Designing a minibinder against a SUF system Fe-S cluster assembly protein

The target is a bacterial protein of the SUF system, which assembles iron-sulfur clusters. Its sequence, possibly a single domain, is: MTDSPEPLEGAPLIAPSTTDHPLYDKVTEACRTVYDPEIPVNIYDLGLIYTVDISEENDVKIMMTLTAPGCPVAGDMPGWVAEAVEPLDGVKTVDVQLTWEPPWGMDMMSDEARLELGFM

The site comprises an exposed beta strand and an adjacent acidic helix. A structure prediction model supplies every structure and binding outcome here, and nothing is measured in an assay.

The starting binder has 82 residues: HLLEKVRRIVEKLNEEYYDEEIDLELEVRELEDYFIFVLEAFGIYVLAFTMRKELFEDADSEEEAERIIREKIEEFRRRILQ

Predicted structure:
Amino acid sequence: MTDSPEPLEGAPLIAPSTTDHPLYDKVTEACRTVYDPEIPVNIYDLGLIYTVDISEENDVKIMMTLTAPGCPVAGDMPGWVAEAVEPLDGVKTVDVQLTWEPPWGMDMMSDEARLELGFM
Amino acid sequence: HLLEKVRRIVEKLNEEYYDEEIDLELEVRELEDYFIFVLEAFGIYVLAFTMRKELFEDADSEEEAERIIREKIEEFRRRILQ
């Protein structure tokens, strides 16, 4: 039996993150500037950002996924996220890891994303 | 030029860690103040990480920067081979 974590409304992270870090809101807003090439919704509202961990030294580690494992831009998206986050004031380093566990599903989208795509 | 120096490091590391069975590849892009490195394997495993350009500006920091990249490659390989 596979448990799929439910996305948080308005904050679709699926695992523990450093949500009280001063940079957290800026990092998640930067993720909202990155769009899926096939679905016209930013990757944060799609639920593709699984965790955002920020150390006391401002090293940012992000785990993310894609909507399908065979996506031809799989290699590019983590770099696009790193490019969006690194220039933020205070960020020291950025690591972005692509993961396939848990597999993404439409229930991970924010309510806003579901409404925009007509799934409500 | 820093980009040429870093590309030679990437080329050396790609040769050193060459493994046709996992199709491991390291790439680098230059931006204004930093480099973005991307590790890929099996066409589905990806790690992107950043390093500030000043790490490559002198011999002592460059040696440490290369060590950091090696650690990223080693950790990446361990994750995908477990």

The binder's third strand pairs with the target's strand, binder V46, A48 and T50 forming backbone hydrogen bonds with target L98, V96 and V94. The rest of its sheet faces the target helix, which carries E83 and E86, while its third helix reaches target D95 and Q97. Each round alters the baseline, the best design so far. Residues belong to the binder unless marked as the target's.

Round 1 makes R29Y, I36V and V46A, one on each strand. R29 forms a salt bridge with target E83, I36 rests against that glutamate, and V46 touches target G75, P78 and L98. Predicted affinity falls sharply. No reliable binding geometry emerges, perhaps because a charge pair and some nonpolar bulk disappear together.

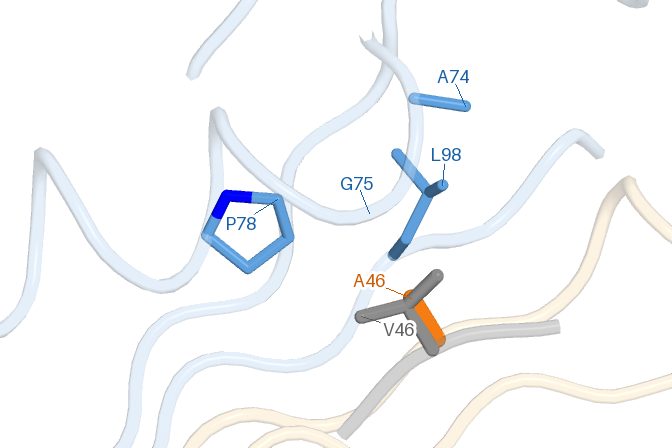
V46A, with the old side chain gray, the new one orange, and target G75, P78 and L98 blue. These views use one predicted model apiece and draw its polar contacts as dashes; some don't hold up in repeat predictions, and the text doesn't count them.

Round 2 combines I36N, E40L and L47F. On the second strand, I36 meets target E83 and E40 grazes target G75; on the third, L47 lies against target Q97. The variant badly underperforms in silico. Its placement is uncertain, so contacts cannot identify the cause.

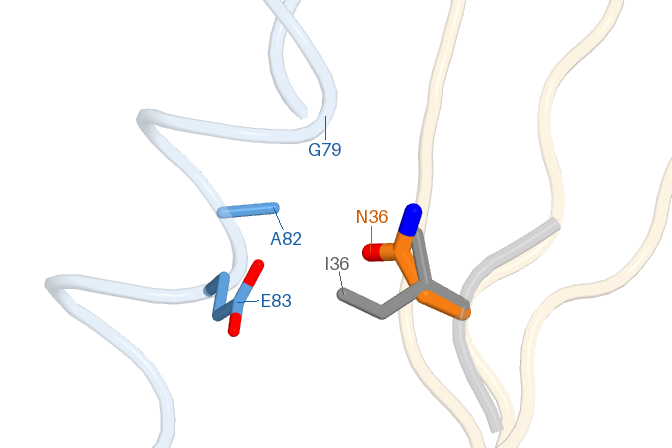
I36N, overlaid on the baseline pose, near target G79, A82 and E83.

Round 3 pairs I36V with L47F, at the contacts with target E83 and Q97. The calculation strongly disfavors the pair, again giving no dependable pose. Every variant so far alters I36, which casts suspicion on its lost packing, although none alters it alone.

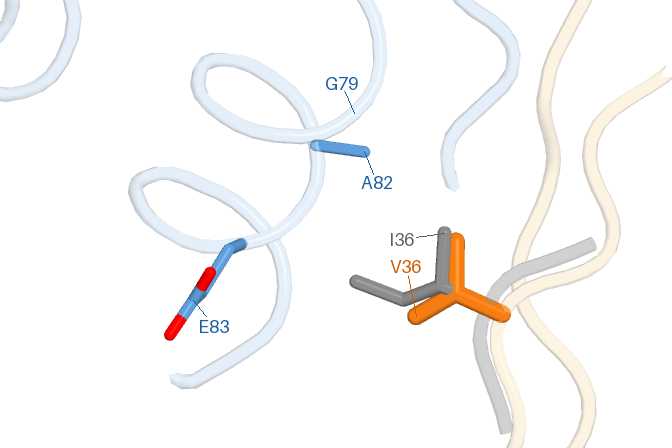
I36V, overlaid on the baseline pose, near target G79, A82 and E83.

Round 4 tries Y34H and R79I. Y34, on the second strand, hydrogen-bonds to the backbone of target E83 and touches target E86; R79, on the third helix, hydrogen-bonds to target Q97. The modelled interface deteriorates greatly. H34 bonds to target E86, while T50 loses its hydrogen bond and R52 its salt bridge to that residue, and I79 scarcely reaches target Q97. Histidine may be displacing the glutamate's established partners.

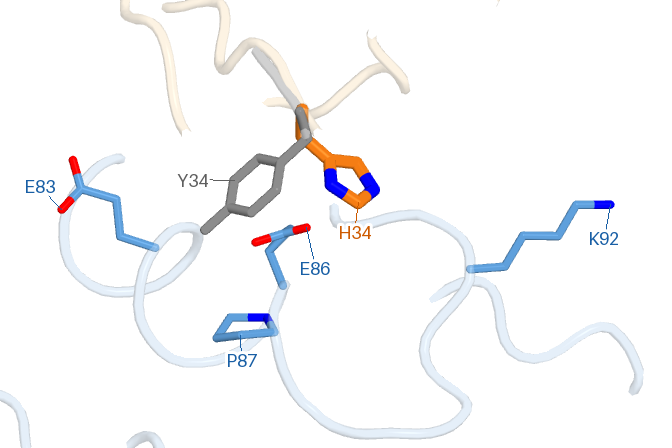
Y34H beside target E83, E86 and P87.

Round 5 introduces L47M and K72N. L47 contacts target Q97, and K72, on the third helix, forms a salt bridge with target D95. The result is far inferior by the score. The binder cannot be placed with confidence, possibly in part because neutral asparagine cannot replace the charge pair.

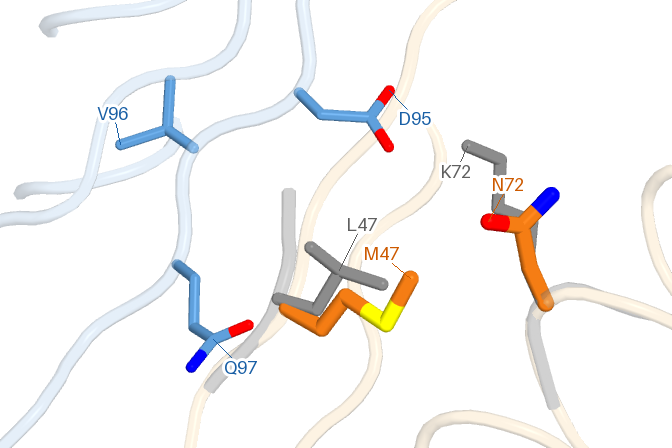
L47M and K72N, overlaid on the baseline pose, near target D95 and Q97.

Round 6 makes Y34F and R79F, replacing the side chains that hydrogen-bond to target E83 and Q97. Predicted affinity rises, and both changes enter the baseline. F34 lies against target E86 and P87, F79 rests on target Q97, and V46 gains a backbone hydrogen bond to that glutamine. Compared with histidine and isoleucine, phenyl rings plausibly cover these surfaces well without competing for target E86, though neither change can be credited separately.

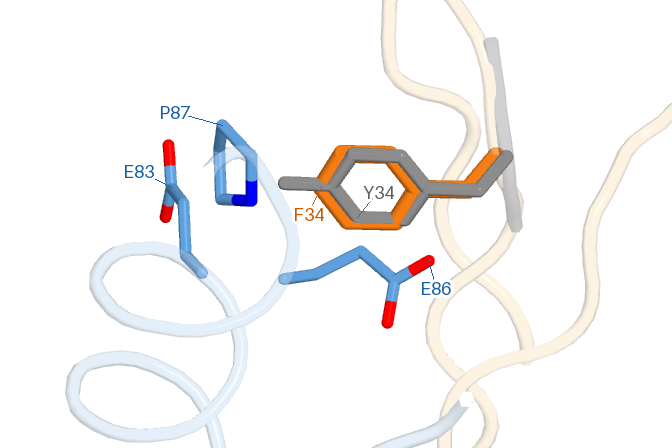
Y34F beside target E83, E86 and P87.

Round 7 brings V46H, K72E and F76M. V46 sits against target P78 and L98, K72 pairs with target D95, and F76, also on the third helix, brushes target Q97. The design underperforms severely in silico, with no trustworthy pose. Histidine may crowd a small nonpolar patch, and glutamate would be expected to repel target D95.

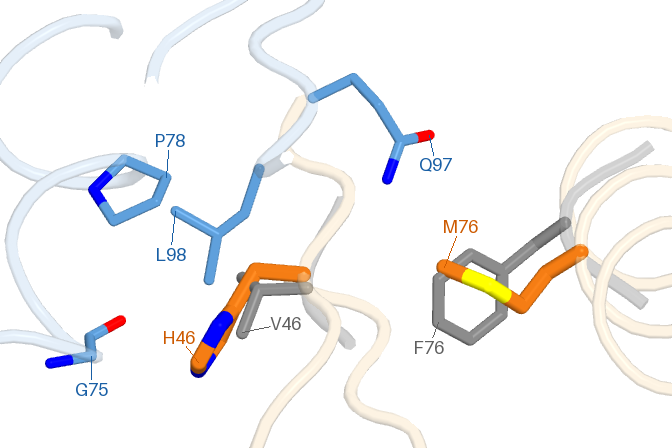
V46H and F76M, overlaid on the baseline pose, near target P78, Q97 and L98.

Round 8 applies V46M and A48R to the pairing strand, where both original residues touch target P78. Predicted affinity drops steeply. The arrangement is unresolved, but long side chains probably fit poorly where the backbones must approach closely.

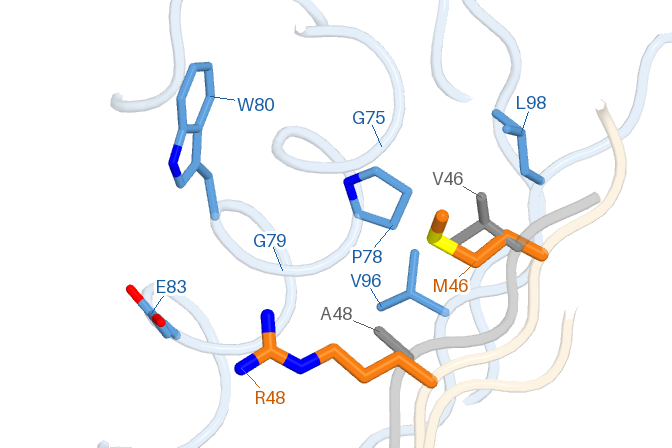
A48R and V46M near target P78, G79 and L98.

Round 9 combines L31H, A48W and T50K. L31, in a loop, touches target E83, A48 meets target P78, and T50 hydrogen-bonds to target E86 and V94. This combination is heavily disfavored by the calculation, and no convincing complex forms. Tryptophan may obstruct strand pairing, while lysine lacks threonine's short-reaching hydroxyl.

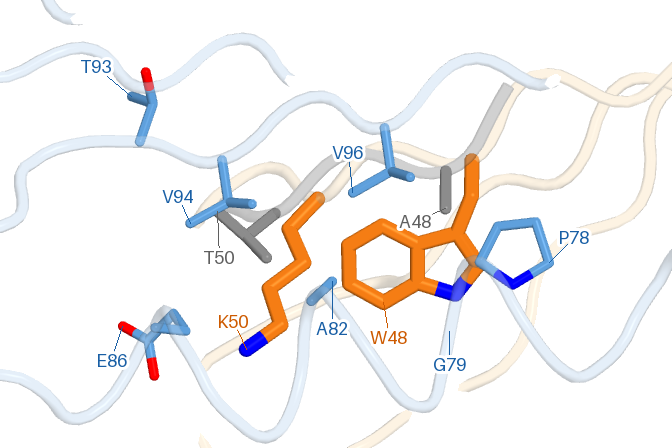
A48W and T50K near target P78, E86 and V94.

Round 10 makes I44G, V46T and F79K. The backbone of I44, on the third strand, bonds to target W100; V46 touches target P78 and L98, and F79 covers target Q97. The modelled interface deteriorates markedly. G44 keeps its bond, T46 keeps the packing but lacks the backbone bond to target Q97, and K79 hydrogen-bonds to that glutamine. These similar contacts explain little, though glycine may loosen the strand.

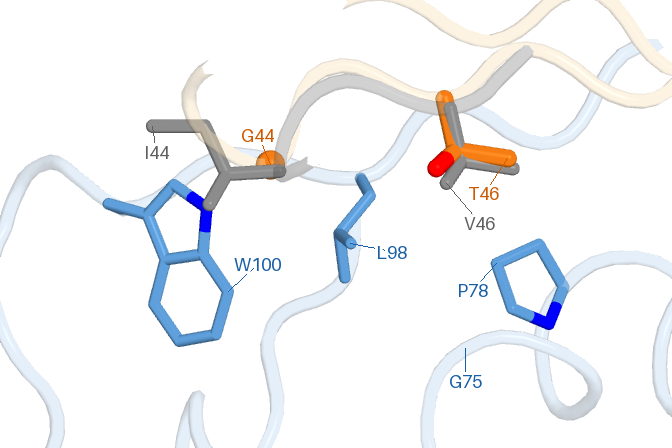
V46T and I44G near target P78, L98 and W100.

Round 11 tests R29V, L47I and F79L. R29 pairs with target E83, while L47 and F79 both contact target Q97. The variant is inferior by the score. I47 retains its contact and F34 gains one with target E83, but V29 has no lasting partner, L79 only skims target Q97, and V46 loses its bond to that residue. Lost charge pairing and thinner packing may both contribute.

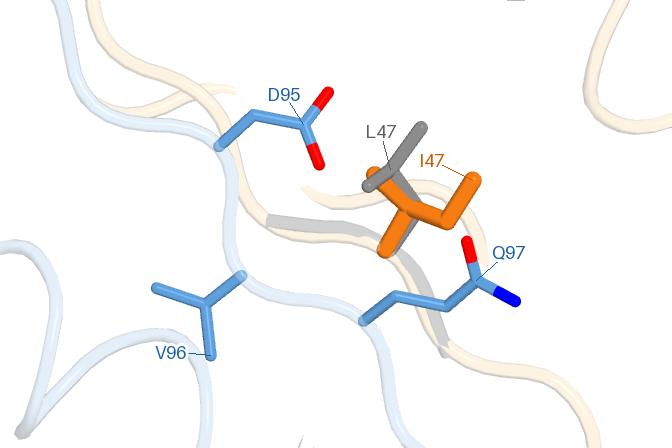
L47I beside target D95, V96 and Q97.

Round 12 joins F49Y with F76M. F49, on the pairing strand, leans on target D95, and F76 lies at the fringe of target Q97. A large fall in predicted affinity follows. The binder shifts: Y49 hardly meets target D95, M76 has no stable contact, and both V46's bond and F79's packing with target Q97 vanish. The original phenylalanines may help position the binder's helix and strand.

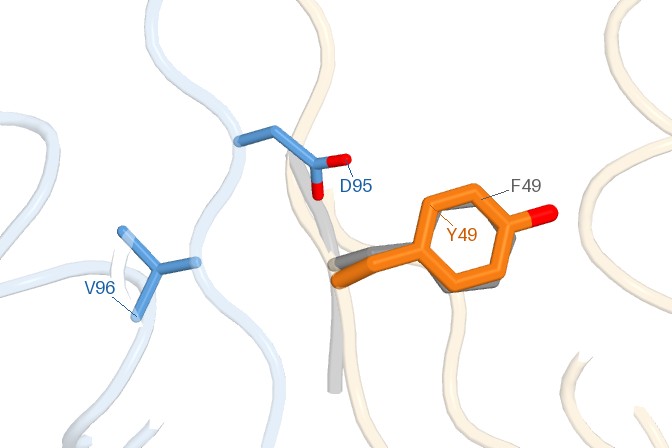
F49Y near target D95 and V96, with the old binder overlaid on the new pose.

Round 13 introduces V46A, L47M and F79A, where valine meets target P78 and L98 and the other two meet target Q97. The calculation disfavors it by a wide margin. M47 preserves its contact, but A46 no longer reaches target P78 and A79 makes no consistent contact. Alanine seems too small to cover either patch.

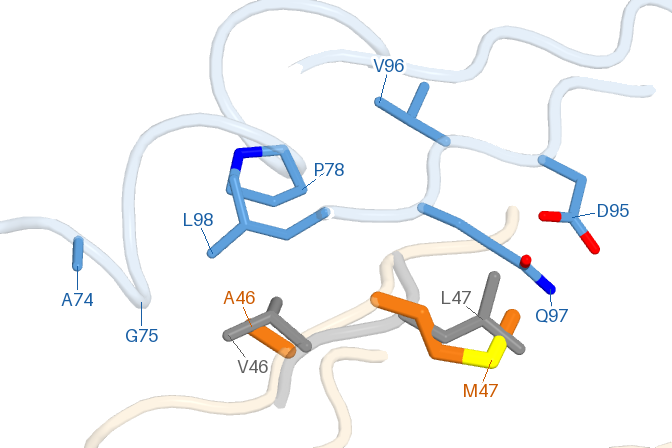
V46A and L47M near target P78, Q97 and L98.

Round 14 makes A48R and K72F, altering the contact with target P78 and the salt bridge to target D95. In silico, the design falls far short of the baseline and finds no definite pose. As in earlier rounds, crowding at position 48 or loss of the lysine could be responsible.

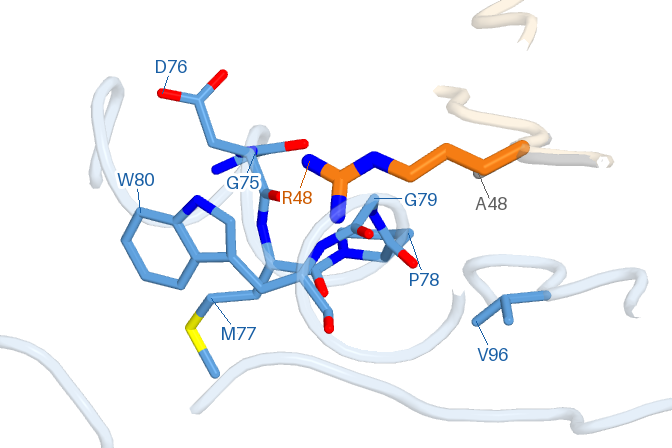
A48R, overlaid on the baseline pose, near target P78, G79 and V96.

Round 15 combines L31K, I36S and R52K. L31 and I36 touch target E83, and R52, on the third strand, pairs with target E86. Predicted affinity is essentially unchanged, so the baseline stays. K31 forms a salt bridge and S36 a hydrogen bond with target E83, and K52 maintains the charge pair. F34 and T50 add packing against target E83 and A82, respectively. The new polar contacts may offset the loss of isoleucine's bulk.

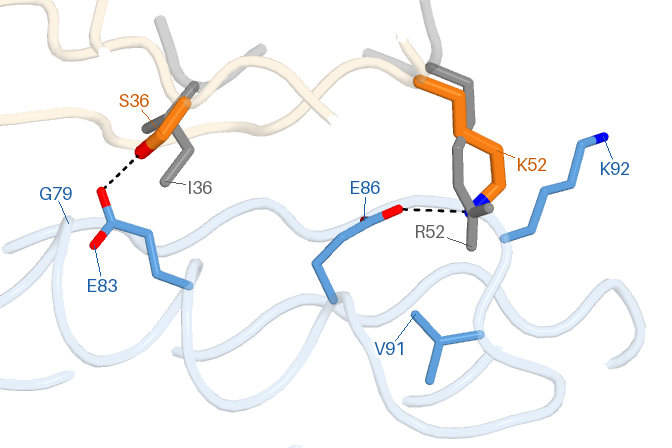
R52K and I36S near target E83, E86 and V91.

Round 16 brings together L31K, V46T and L47F. L31 touches target E83, V46 target P78 and L98, and L47 target Q97. The modelled interface improves, and all three changes carry forward. K31 takes over the salt bridge to target E83 from R29, which now pairs with target D76. T46 preserves valine's contacts, F47 spans target D95, V96 and Q97, and Y45 meets target W100, although E75 comes near the like-charged target D95. The new charge pair and wider aromatic coverage are plausible reasons. Each change has appeared before without a gain, so its effect probably depends on the accompanying residues.

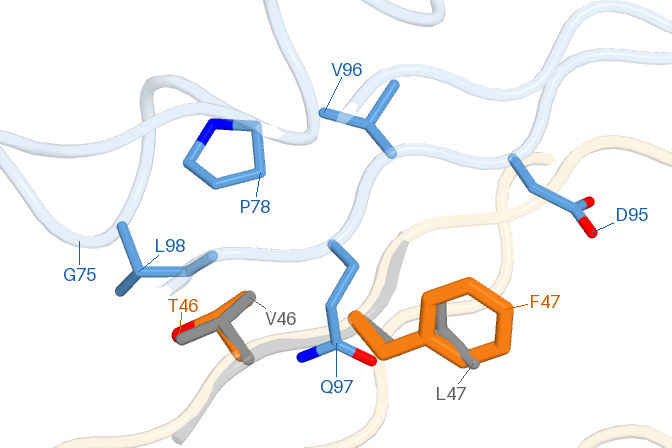
V46T and L47F near target P78, D95, Q97 and L98.

Round 17 tries R29Y, I36V and F49A, whose original residues engage target D76, E83 and D95, respectively. The variant underperforms in silico. T50 gains contact with target A82, but Y29 lacks a steady partner, V36 merely grazes target G79, and A49 only brushes target V94 and D95. The missing salt bridge and reduced packing likely outweigh that addition.

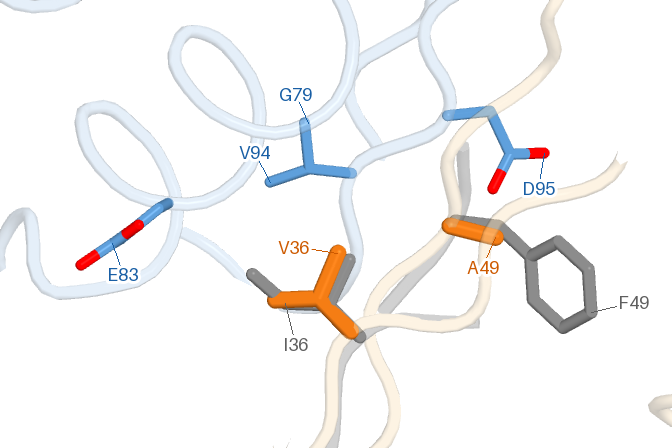
F49A and I36V near target G79, E83, V94 and D95.

The best design overall comes from round 16 and carries L31K, Y34F, V46T, L47F and R79F. It is superior to the start by the score, and its interface is confidently predicted. Its sequence is: HLLEKVRRIVEKLNEEYYDEEIDLELEVREKEDFFIFVLEAFGIYTFAFTMRKELFEDADSEEEAERIIREKIEEFRRFILQ

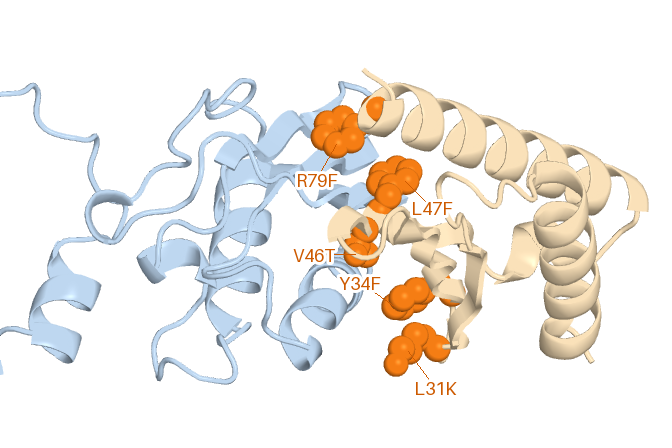
The final complex, with the target pale blue, the binder pale orange, and side chains that differ from the start as orange spheres.

The predictions favor a binder built around a strand that pairs with target V94 through L98. Its side chains facing the target helix are compact: valine or threonine at 46, alanine at 48 and threonine at 50. Phenylalanines supply broad packing, with 47 and 49 over the target strand, 34 against target E83, E86 and P87, and 79 against target M63, Q97 and T99. Positive residues at 29, 31, 52 and 72 answer target D76, E83, E86 and D95, respectively. Isoleucine suits position 36, although serine is tolerated alongside K31 and K52.

Because the changes always come in groups, these individual preferences remain inferences. The calculations generally disfavor designs that put bulky residues at 46 or 48, introduce glycine into the pairing strand, shrink the side chains at 46, 49 or 79, or remove the positive charge facing target D95.